The target was a bacterial phosphoribosylglycinamide formyltransferase.

Target sequence: MNIAVFASGRGSNLMAIINAIKEGRLNAKVALVISNNSNAGALEIARANGIDALHISRRQFASDEEYIQKLLHELKTRNIELIVLAGYMKKIPPEIVREYQNRILNIHPALLPAFGGPGMYGINVHKAVIDYGVKVTGVTVHIVDEEYDHGPIVMQRVVEVRDDDTPESLAERVLKVEHEIYPQAIELFVEGRVVISGRKVFIKDEN

Starting nanobody, with residues numbered sequentially rather than by an antibody scheme: DVQLVESGGGLVQPGGSLRLSCAASESVVFPGRMAWYRQGPGEQRELVAVIITQTNTNYADSVKGRFTISRDNAKNMVYLLMSNLRPEDTAVYYCNRDGKGPWGQGTQVTVSS

Here is the predicted structure of the unmutated complex.
Amino acid sequence: MNIAVFASGRGSNLMAIINAIKEGRLNAKVALVISNNSNAGALEIARANGIDALHISRRQFASDEEYIQKLLHELKTRNIELIVLAGYMKKIPPEIVREYQNRILNIHPALLPAFGGPGMYGINVHKAVIDYGVKVTGVTVHIVDEEYDHGPIVMQRVVEVRDDDTPESLAERVLKVEHEIYPQAIELFVEGRVVISGRKVFIKDEN
Amino acid sequence: DVQLVESGGGLVQPGGSLRLSCAASESVVFPGRMAWYRQGPGEQRELVAVIITQTNTNYADSVKGRFTISRDNAKNMVYLLMSNLRPEDTAVYYCNRDGKGPWGQGTQVTVSS
């Protein structure tokens, strides 16, 4: 299965996906990495691992249509079957969401629907979790639809919020769980074990 | 252990049309890549059409312009619309991801005057 990874920053989830492939835990190929930031660490990680790395941002194009056609072209020529958002800070154009219906994944460092939506990214999520005083947080892997943080949930994992947590210590603990479950969620698609019924996702057992 | 079930075959006249359907025996999300293969009498199984996305498709030269592969992601269905059928299109048609099995029973298409 050829996958494309979209990332805006350092790419720690990309590295976790690459490591899972190398260790035989994920039977996929990262055929393309796209970043909207030319200096993103994810692009360096891709190049260091012999993976095609492209800087593509909306600002490089005169129109939305040209931007969208560039993205579609690069995905098509590499026969991309699944799009994996790994710290990608830009909205996926609706045309691409429709082209890849039920085949775009995102990971969010909270238990959606809690602590999602505009402004809820990176350390901001963990600050909000701590300030609210919840006792549990977690990680959510979900299908991307045309609405923010809204699509069907594939996998969730609970993470304890400790009384002595800072946003940074919580972020570190949650990130370790992200690195564990994101390759597992992708493998469910590789194995053909994902069942979608309306808004609900069921995981078929292995035989 | 998810089985693929082909349907929609039959007997048609030359120049006729058929729509083949491919369903999983269970409502699993198909892999992004799906394909149609066919096997004529005494022939090897051959690739006919490939779909990755609605706009990312490829066809064997022998069917290009006559056959259309499509998918309905909401129904987890893959289709092959066959138009302007010829006697040489007579075969058992199979859907599969990459030709490595497991194979379904297929659906028979017979083009005969």
């Amino acid at each position: 299965m050829n996958i494309a990874v979209f990332a805006s920053g350092r790419g720690s989830n990309l590295m976790a996906i690459i490591n899972a492939i190398k260790e035989g835990r994920l039977n996929a190929k990262v055929a393309l990495v796209i970043s909207n930031n030319s200096n993103a660490g994810a692009l360096e990680i891709a190049r260091a691992n012999g993976i095609d790395a492209l800087h593509i941002s909306r600002r490089q194009f005169a129109s939305d249509e040209e931007y969208i056609q560039k993205l579609l072209h690069e995905l098509k020529t590499r026969n991309i079957e699944l799009i994996v958002l790994a710290g990608y800070m830009k909205k996926i154009p609706p045309e691409i969401v429709r082209e890849y219906q039920n085949r775009i994944l995102n990971i969010h460092p909270a238990l959606l629907p809690a602590f999602g939506g505009p402004g809820m990214y990176g350390i901001n999520v963990h600050k909000a979790v701590i300030d609210y005083g919840v006792k549990v947080t977690g990680v959510t892997v979900h299908i991307v639809d045309e609405e923010y943080d809204h699509g069907p949930i594939v996998m969730q994992r609970v993470v304890e919020v400790r009384d002595d947590d800072t946003p940074e210590s919580l972020a570190e603990r949650v990130l370790k769980v992200e690195h564990e479950i994101y390759p597992q969620a992708i493998e469910l698609f590789v194995e053909g074990r994902v069942v979608i019924s309306g808004r609900k996702v069921f995981i078929k057992d292995e035989n | 252990d998810v089985q693929l079930v082909e349907s929609g075959g039959g007997l048609v006249q030359p120049g006729g049309s058929l729509r083949l359907s491919c369903a999983a025996s269970e409502s699993v999300v198909f892999p992004g890549r799906m394909a149609w293969y066919r096997q004529g009498p005494g022939e090897q199984r051959e690739l006919v059409a490939v779909i990755i996305t609605q706009t990312n498709t490829n066809y064997a030269d022998s069917v290009k312009g006559r056959f259309t592969i499509s998918r309905d992601n909401a129904k987890n269905m893959v289709y092959l619309l066959m138009s302007n059928l010829r006697p040489e299109d007579t075969a058992v048609y199979y859907c599969n991801r990459d030709g490595k099995g497991p194979w379904g029973q297929g659906t028979q298409v017979t083009v005969s005057s």

The structures and binding effects described here came from a structure prediction model, so they are plausible estimates and not measurements.

The first variant, R97E in CDR3, gave a large predicted loss relative to the starting design. The binder's Arg97 had formed a salt bridge with Glu81, in a loop of the target, whereas Glu97 held no steady contact. Elsewhere, the binder's Gln54 came to rest against target Glu99, and its Glu26 left target Lys204. Reversing the charge probably both removed an attraction and introduced a repulsion near Glu81. The starting sequence remained the working design.

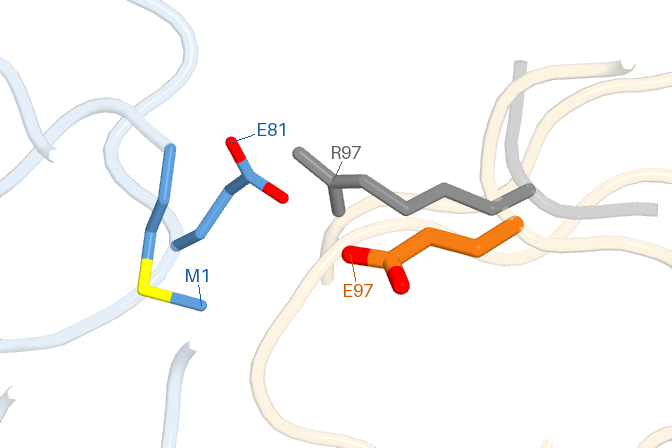
R97E near target Met1 and Glu81, with the old side chain in gray, the new one in orange and the target's residues in blue. The close-ups each come from a single predicted structure, whose polar contacts are dashed; the text counts only contacts that most of the models share.

P31E, in CDR1, was computed to be strongly unfavorable. The binder's Pro31 had lain against target Met1, while Glu31 touched and hydrogen-bonded to target Asn102 in a shifted pose. The binder gained hydrogen bonds from Asn58 to target Asn79 and from Arg97 to the backbone of target Val190. However, its Val2 and Glu26 left target Lys204, and its Val29 lost a backbone-to-backbone hydrogen bond with Val194 in a target strand. The rigid proline may have held CDR1 in a shape suited to that pairing.

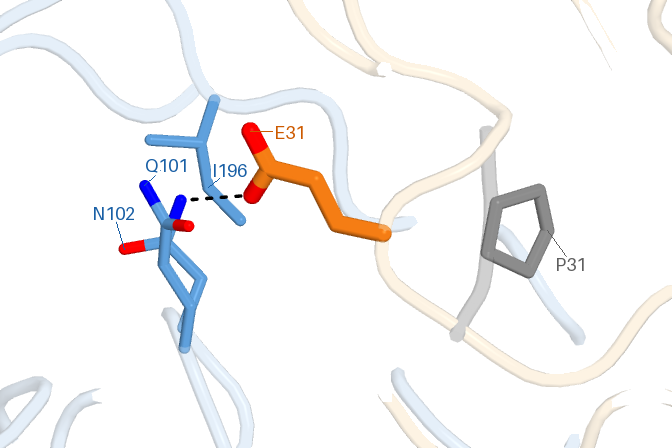
P31E with target Gln101, Asn102 and Ile196, the old binder being laid onto the new pose.

An uncharged residue at the same position, P31Q, was predicted to bind worse than the working design. In place of the proline's contact with target Met1, Gln31 leaned on target Arg103 and hydrogen-bonded to it through both backbone and side chain. The pose again shifted, and the same contacts with target Lys204 and Val194 disappeared. This suggested that removing the proline was itself costly, with the glutamate's charge perhaps adding a further penalty.

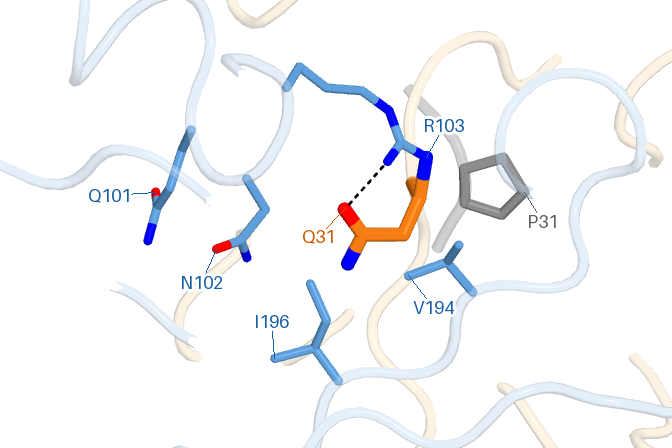
P31Q with target Gln101, Asn102, Arg103, Val194 and Ile196, the old binder being laid onto the new pose.

The CDR1 mutations S27G and R33S together were expected to hurt binding considerably. Binder position 27 only grazed the target strand from Val194 to Ile196, as either serine or glycine. Ser33 kept the backbone hydrogen bond that Arg33 had made to target Glu81 and added one from its hydroxyl. The binder's Asp1 and Gln54 gained contacts, but its Val2 and Glu26 left target Lys204 and its Ile52 left Glu81. A more flexible loop or the removal of positive charge near Glu81 could have been responsible, and the two were not separated.

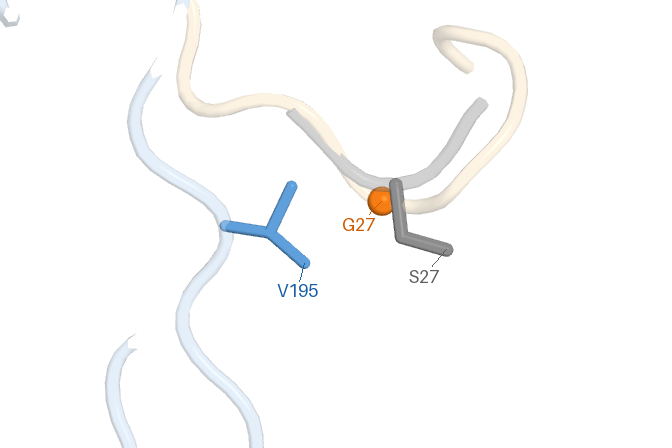
S27G beside target Val195.

R97S, in CDR3, was predicted to destabilize the complex. The binder's Ser97 had no lasting contact to replace the salt bridge with target Glu81, and its framework residue Asn73 lost a hydrogen bond to target Arg103. Since a neutral residue also fared worse than arginine, the salt bridge appeared valuable in itself, apart from any repulsion caused by glutamate.

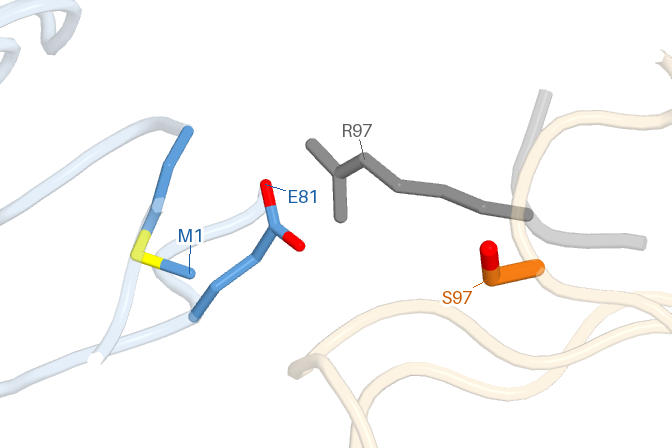
R97S near target Met1 and Glu81.

A large predicted loss followed from R33Y in CDR1. The binder's Arg33 had hydrogen-bonded to target Glu81 through its backbone, but the variant could not be placed on the target with confidence, so its contacts were unknown. Tyrosine could in principle have made the same backbone bond, which hinted that the charge or shape of the side chain also mattered.

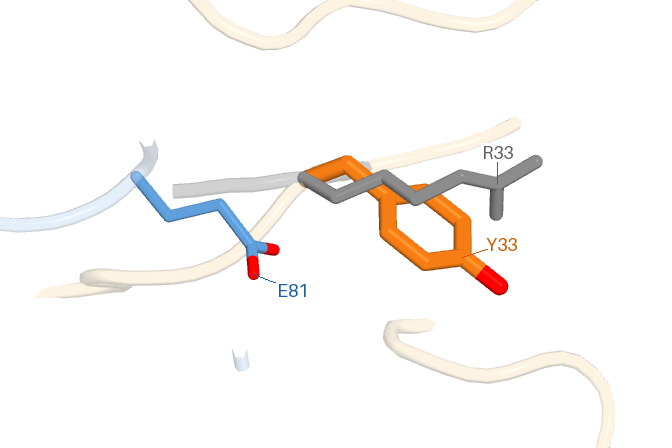
R33Y beside target Glu81.

V28H in CDR1, combined with I52N in CDR2, was computed to be highly unfavorable. In the working design, the binder's Val28 sat against target Val195, and its Ile52 against target Asn79 and Glu81. No reliable binding arrangement emerged for the variant. Both mutations replaced a branched hydrophobic side chain with a polar one and may have weakened the packing, but neither could be blamed individually.

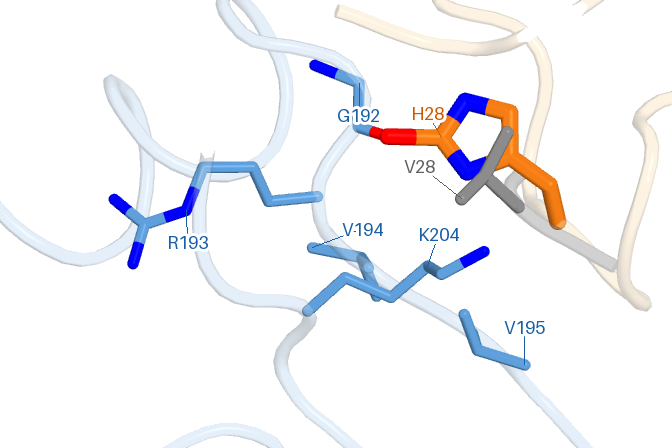
V28H with target Gly192, Arg193, Val194, Val195 and Lys204.

I52T, a single mutation in CDR2, was expected to hurt binding. The binder's Thr52 still touched target Asn79 but no longer reached Glu81. Binder Val28 also lost its contact with target Val195, and binder Asn73 its hydrogen bond to target Arg103. Threonine is branched like isoleucine but shorter and more polar, so it probably covered this part of the target loop less well.

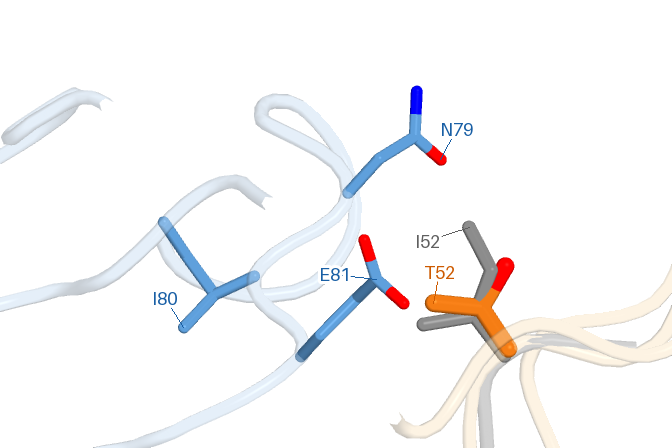
I52T beside target Asn79, Ile80 and Glu81.

The variant carrying G32S in CDR1 was predicted to bind worse. The binder's Gly32 had made a backbone hydrogen bond to target Glu81. Ser32 instead used its hydroxyl to bond to the backbone and side chain of Glu81, and pressed against both that residue and target Arg103. Meanwhile, the neighboring binder Arg33 lost its backbone bond to Glu81, and binder Val2 and Glu26 left target Lys204. The added side chain seemed to disturb a close backbone approach that its own bonds could not replace.

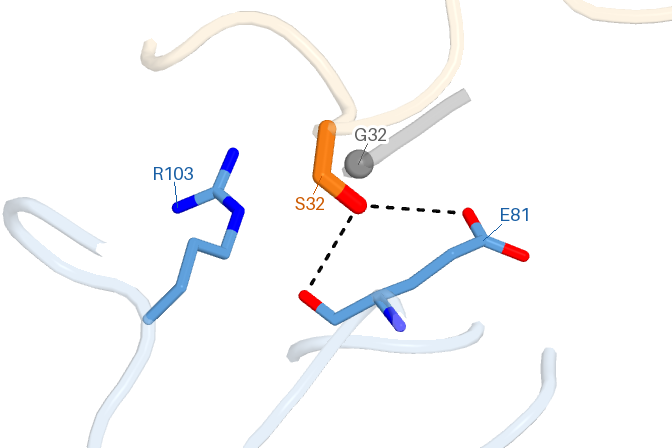
G32S with target Glu81 and Arg103.

Pairing G32Q in CDR1 with N56V in CDR2 was predicted to destabilize the complex severely. Previously, the binder's Gly32 had bonded to target Glu81, and its Asn56 had rested on Lys76, in a target helix, while hydrogen-bonding to that residue's backbone. The variant's position on the target was too uncertain to assign contacts. Glutamine may have crowded the space near Glu81, and valine lacks a side-chain group for hydrogen bonding, but their separate effects were unknown.

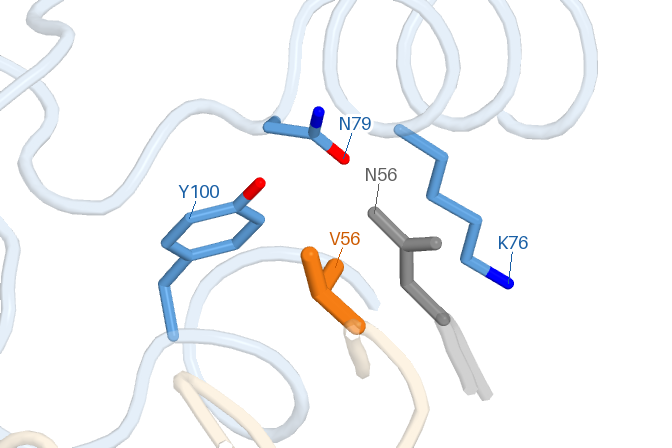
N56V near target Lys76, Asn79 and Tyr100.

G32A, which added only a methyl group to CDR1, gave a predicted loss. The binder's Ala32 touched target Glu81 and Arg103 but lacked the glycine's backbone hydrogen bond. Binder Val29 lost its backbone pairing with target Val194, and binder Val2 and Glu26 again left target Lys204. Together with the serine result, this suggested that position 32 had little room for a side chain, or needed a backbone conformation most accessible to glycine.

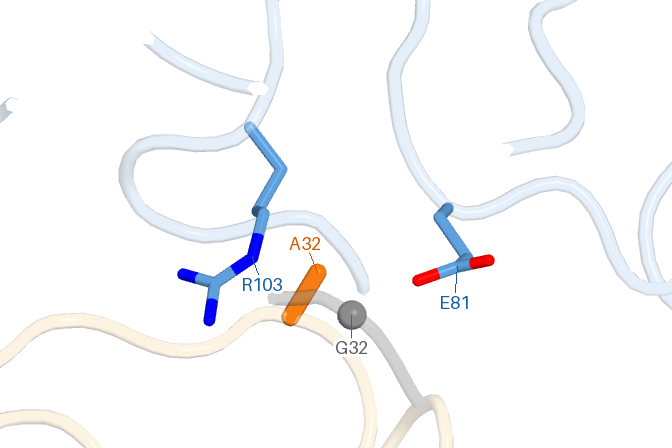
G32A with target Glu81 and Arg103.

F30I in CDR1, together with T53I in CDR2, was computed to be favorable. The binder's Ile30 retained the backbone hydrogen bond that Phe30 had made to target Arg103. Ile53 gave up the threonine's hydrogen bond to target Glu99, but stayed against Glu99 and Tyr100 and also reached Glu81, which binder Ile52 no longer touched. Binder Val2 moved from target Lys204 to Gly192, binder Val28 met Lys204, and binder Gln54 bonded to the backbone of target Arg98. The gain may have reflected a better overall seating of the loops and could not be assigned to either mutation. This variant became the working design.

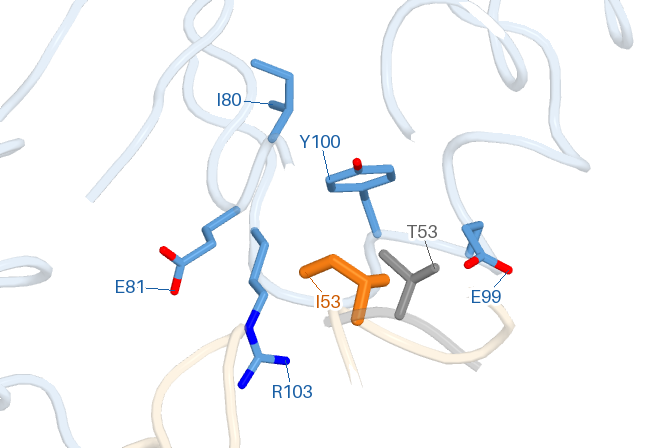
T53I with target Ile80, Glu81, Glu99, Tyr100 and Arg103.

On that background, S27N in CDR1 was expected to help binding. The binder's Ser27 had only brushed target Val194 and Val195, and Asn27 made similarly marginal contact with those residues and Ile196. The contacts did not explain the improvement. The mutation was carried into the working design alongside F30I and T53I.

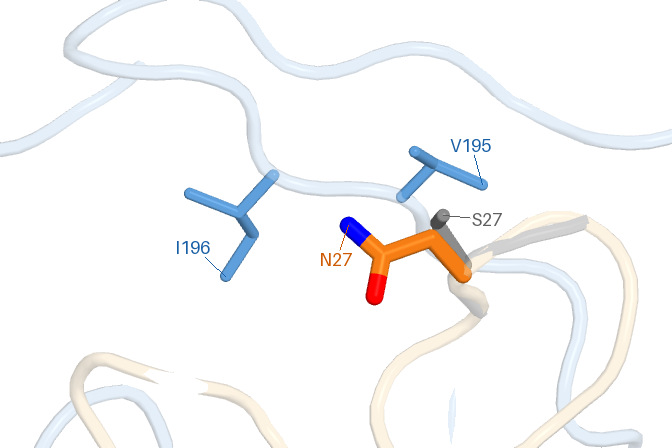
S27N beside target Val195 and Ile196.

The combination of I30D in CDR1 and R97L in CDR3 was predicted to bind much worse than the updated working design. The binder's Asp30 lost the backbone hydrogen bond to target Arg103 and merely skirted the loop from Gln101 to Arg103, while Leu97 offered nothing in place of the salt bridge with target Glu81. The pose shifted, giving binder Val29, Arg33 and Ile53 new contacts but breaking a salt bridge between binder Glu26 and target Lys204 and parting binder Val28 from target Gly192. Earlier variants made the removal of Arg97 a likely contributor, leaving the aspartate's share uncertain.

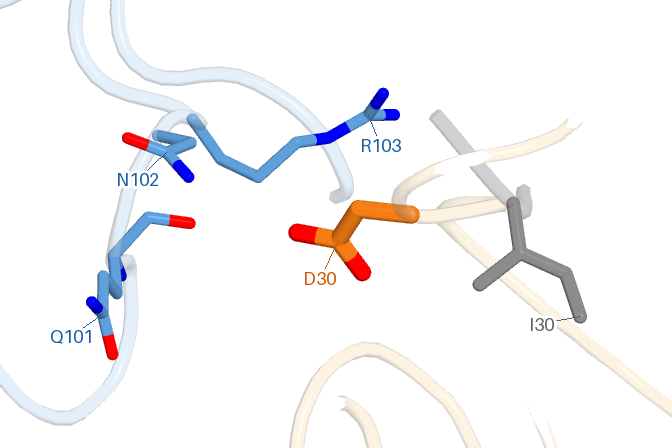
I30D near target Gln101, Asn102 and Arg103.

R97N alone, in CDR3, produced a large predicted loss. The binder's Asn97 formed no persistent contact with the target, and no other contact changes accompanied the loss of the salt bridge to target Glu81. A short, neutral amide evidently could not supply the reach and charge of arginine, although the contacts did not show why the penalty was so large.

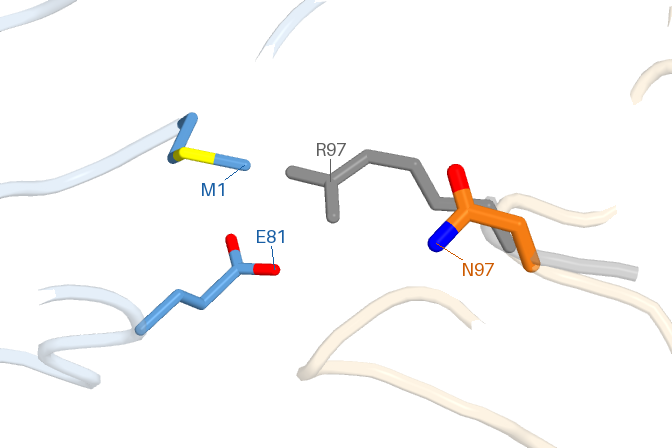
R97N near target Met1 and Glu81.

V29L and P31R, both in CDR1, were together expected to hurt binding badly. The binder's Val29 had paired its backbone with target Val194 and nestled against Val194 and Ile196, while Pro31 now only lightly touched target Glu81 and Arg103. The model found no dependable pose for the variant. Leucine may have fitted the strand poorly, but the earlier proline replacements suggested that a change in loop shape could also account for the result.

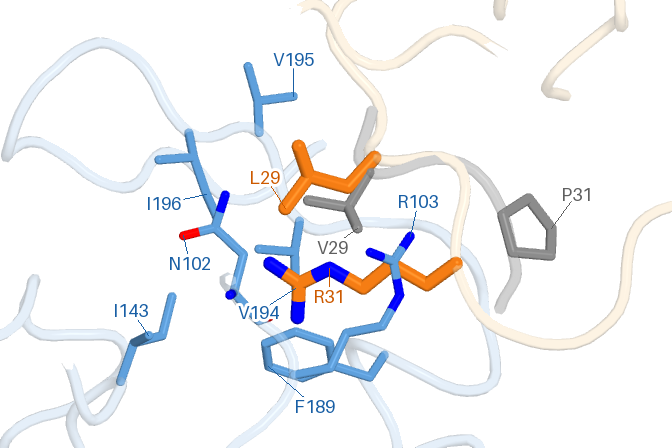
V29L and P31R with target Asn102, Arg103, Phe189, Val194 and Ile196, the variant being laid onto the earlier design's pose.

Introducing P31Y in CDR1 and R97Y in CDR3 was computed to be very unfavorable. The mutations removed the binder's proline, with its slight contacts to target Glu81 and Arg103, and the arginine that formed the salt bridge with Glu81. The resulting complex was too uncertain to interpret. Both positions had already proved sensitive to single substitutions, so the outcome could not be traced to either tyrosine.

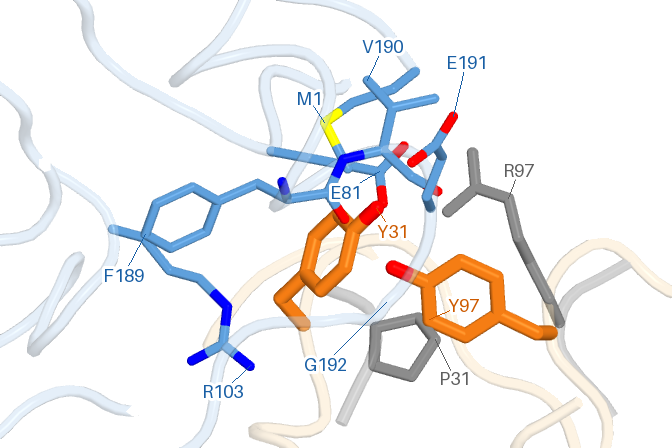
P31Y and R97Y with target Met1, Glu81, Arg103, Phe189 and Val190, the variant being laid onto the earlier design's pose.

I53S, in CDR2, was predicted to stabilize the complex. The binder's Ser53 gave up the isoleucine's contact with target Glu81, remained against target Glu99 and Tyr100, and restored a hydrogen bond to Glu99. Binder Gln54 exchanged its side-chain bonds to the backbone of target Arg98 and Glu99 for a backbone-to-backbone bond with Glu99. Binder Val29 reached target Phe189 and binder Arg33 settled against Glu81, while binder Asn73 lost its bond to target Arg103. The small serine may have let CDR2 sit more closely on the target helix, although the earlier gain with isoleucine present showed that a hydroxyl was not essential. The mutation was kept.

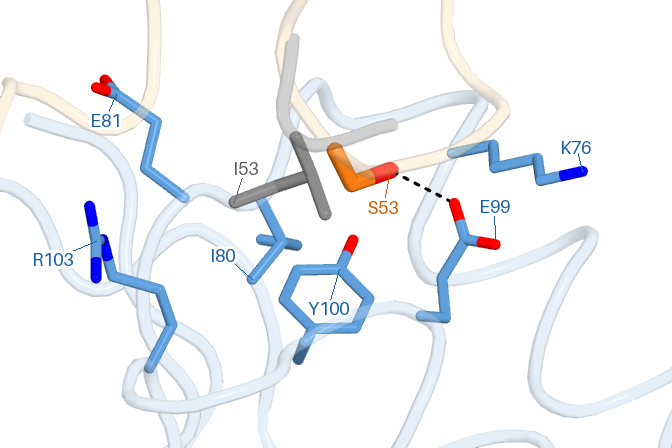
I53S with target Lys76, Ile80, Glu81, Glu99, Tyr100 and Arg103.

This variant was the best design overall. It differed from the starting nanobody by S27N, F30I and T53S and was predicted to bind far better, with a confidently modelled interface.

Final sequence: DVQLVESGGGLVQPGGSLRLSCAASENVVIPGRMAWYRQGPGEQRELVAVIISQTNTNYADSVKGRFTISRDNAKNMVYLLMSNLRPEDTAVYYCNRDGKGPWGQGTQVTVSS

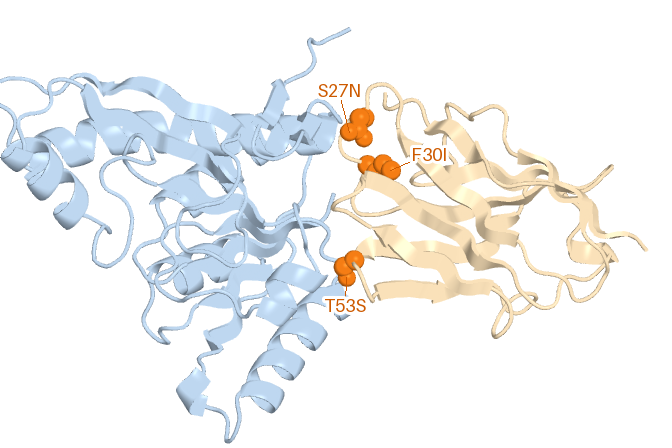
The whole final complex, with the target in pale blue, the binder in pale orange and the side chains that differ from the start as orange spheres.

Overall, the predictions favored a binder that met target Glu81 with a long, positive side chain at position 97, where every replacement of arginine came with a predicted loss. In CDR1, they favored keeping Pro31, Gly32 and Arg33, probably in part to preserve the backbone's approach to Glu81 and to the target strand. That strand, from Val194 to Ile196, was met by the binder's hydrophobic Val28 and Val29 and by the backbone of Val29, with binder Glu26 pairing with target Lys204 nearby. These side chains were not tested individually. Asparagine was preferred over serine at binder position 27, and isoleucine at position 30 was compatible with the backbone bond to target Arg103.

In CDR2, the predictions favored the hydrophobic Ile52 against target Asn79 and a small hydroxyl side chain at position 53 facing target Glu99 and Tyr100. The binder's polar Gln54, Thr55 and Asn56 completed the hydrogen bonding around target Glu99, Lys76 and Asn79. The predictions argued against removing positive charge near Glu81, adding a side chain at binder position 32, or replacing the binder's Pro31, even when the new residue made hydrogen bonds of its own.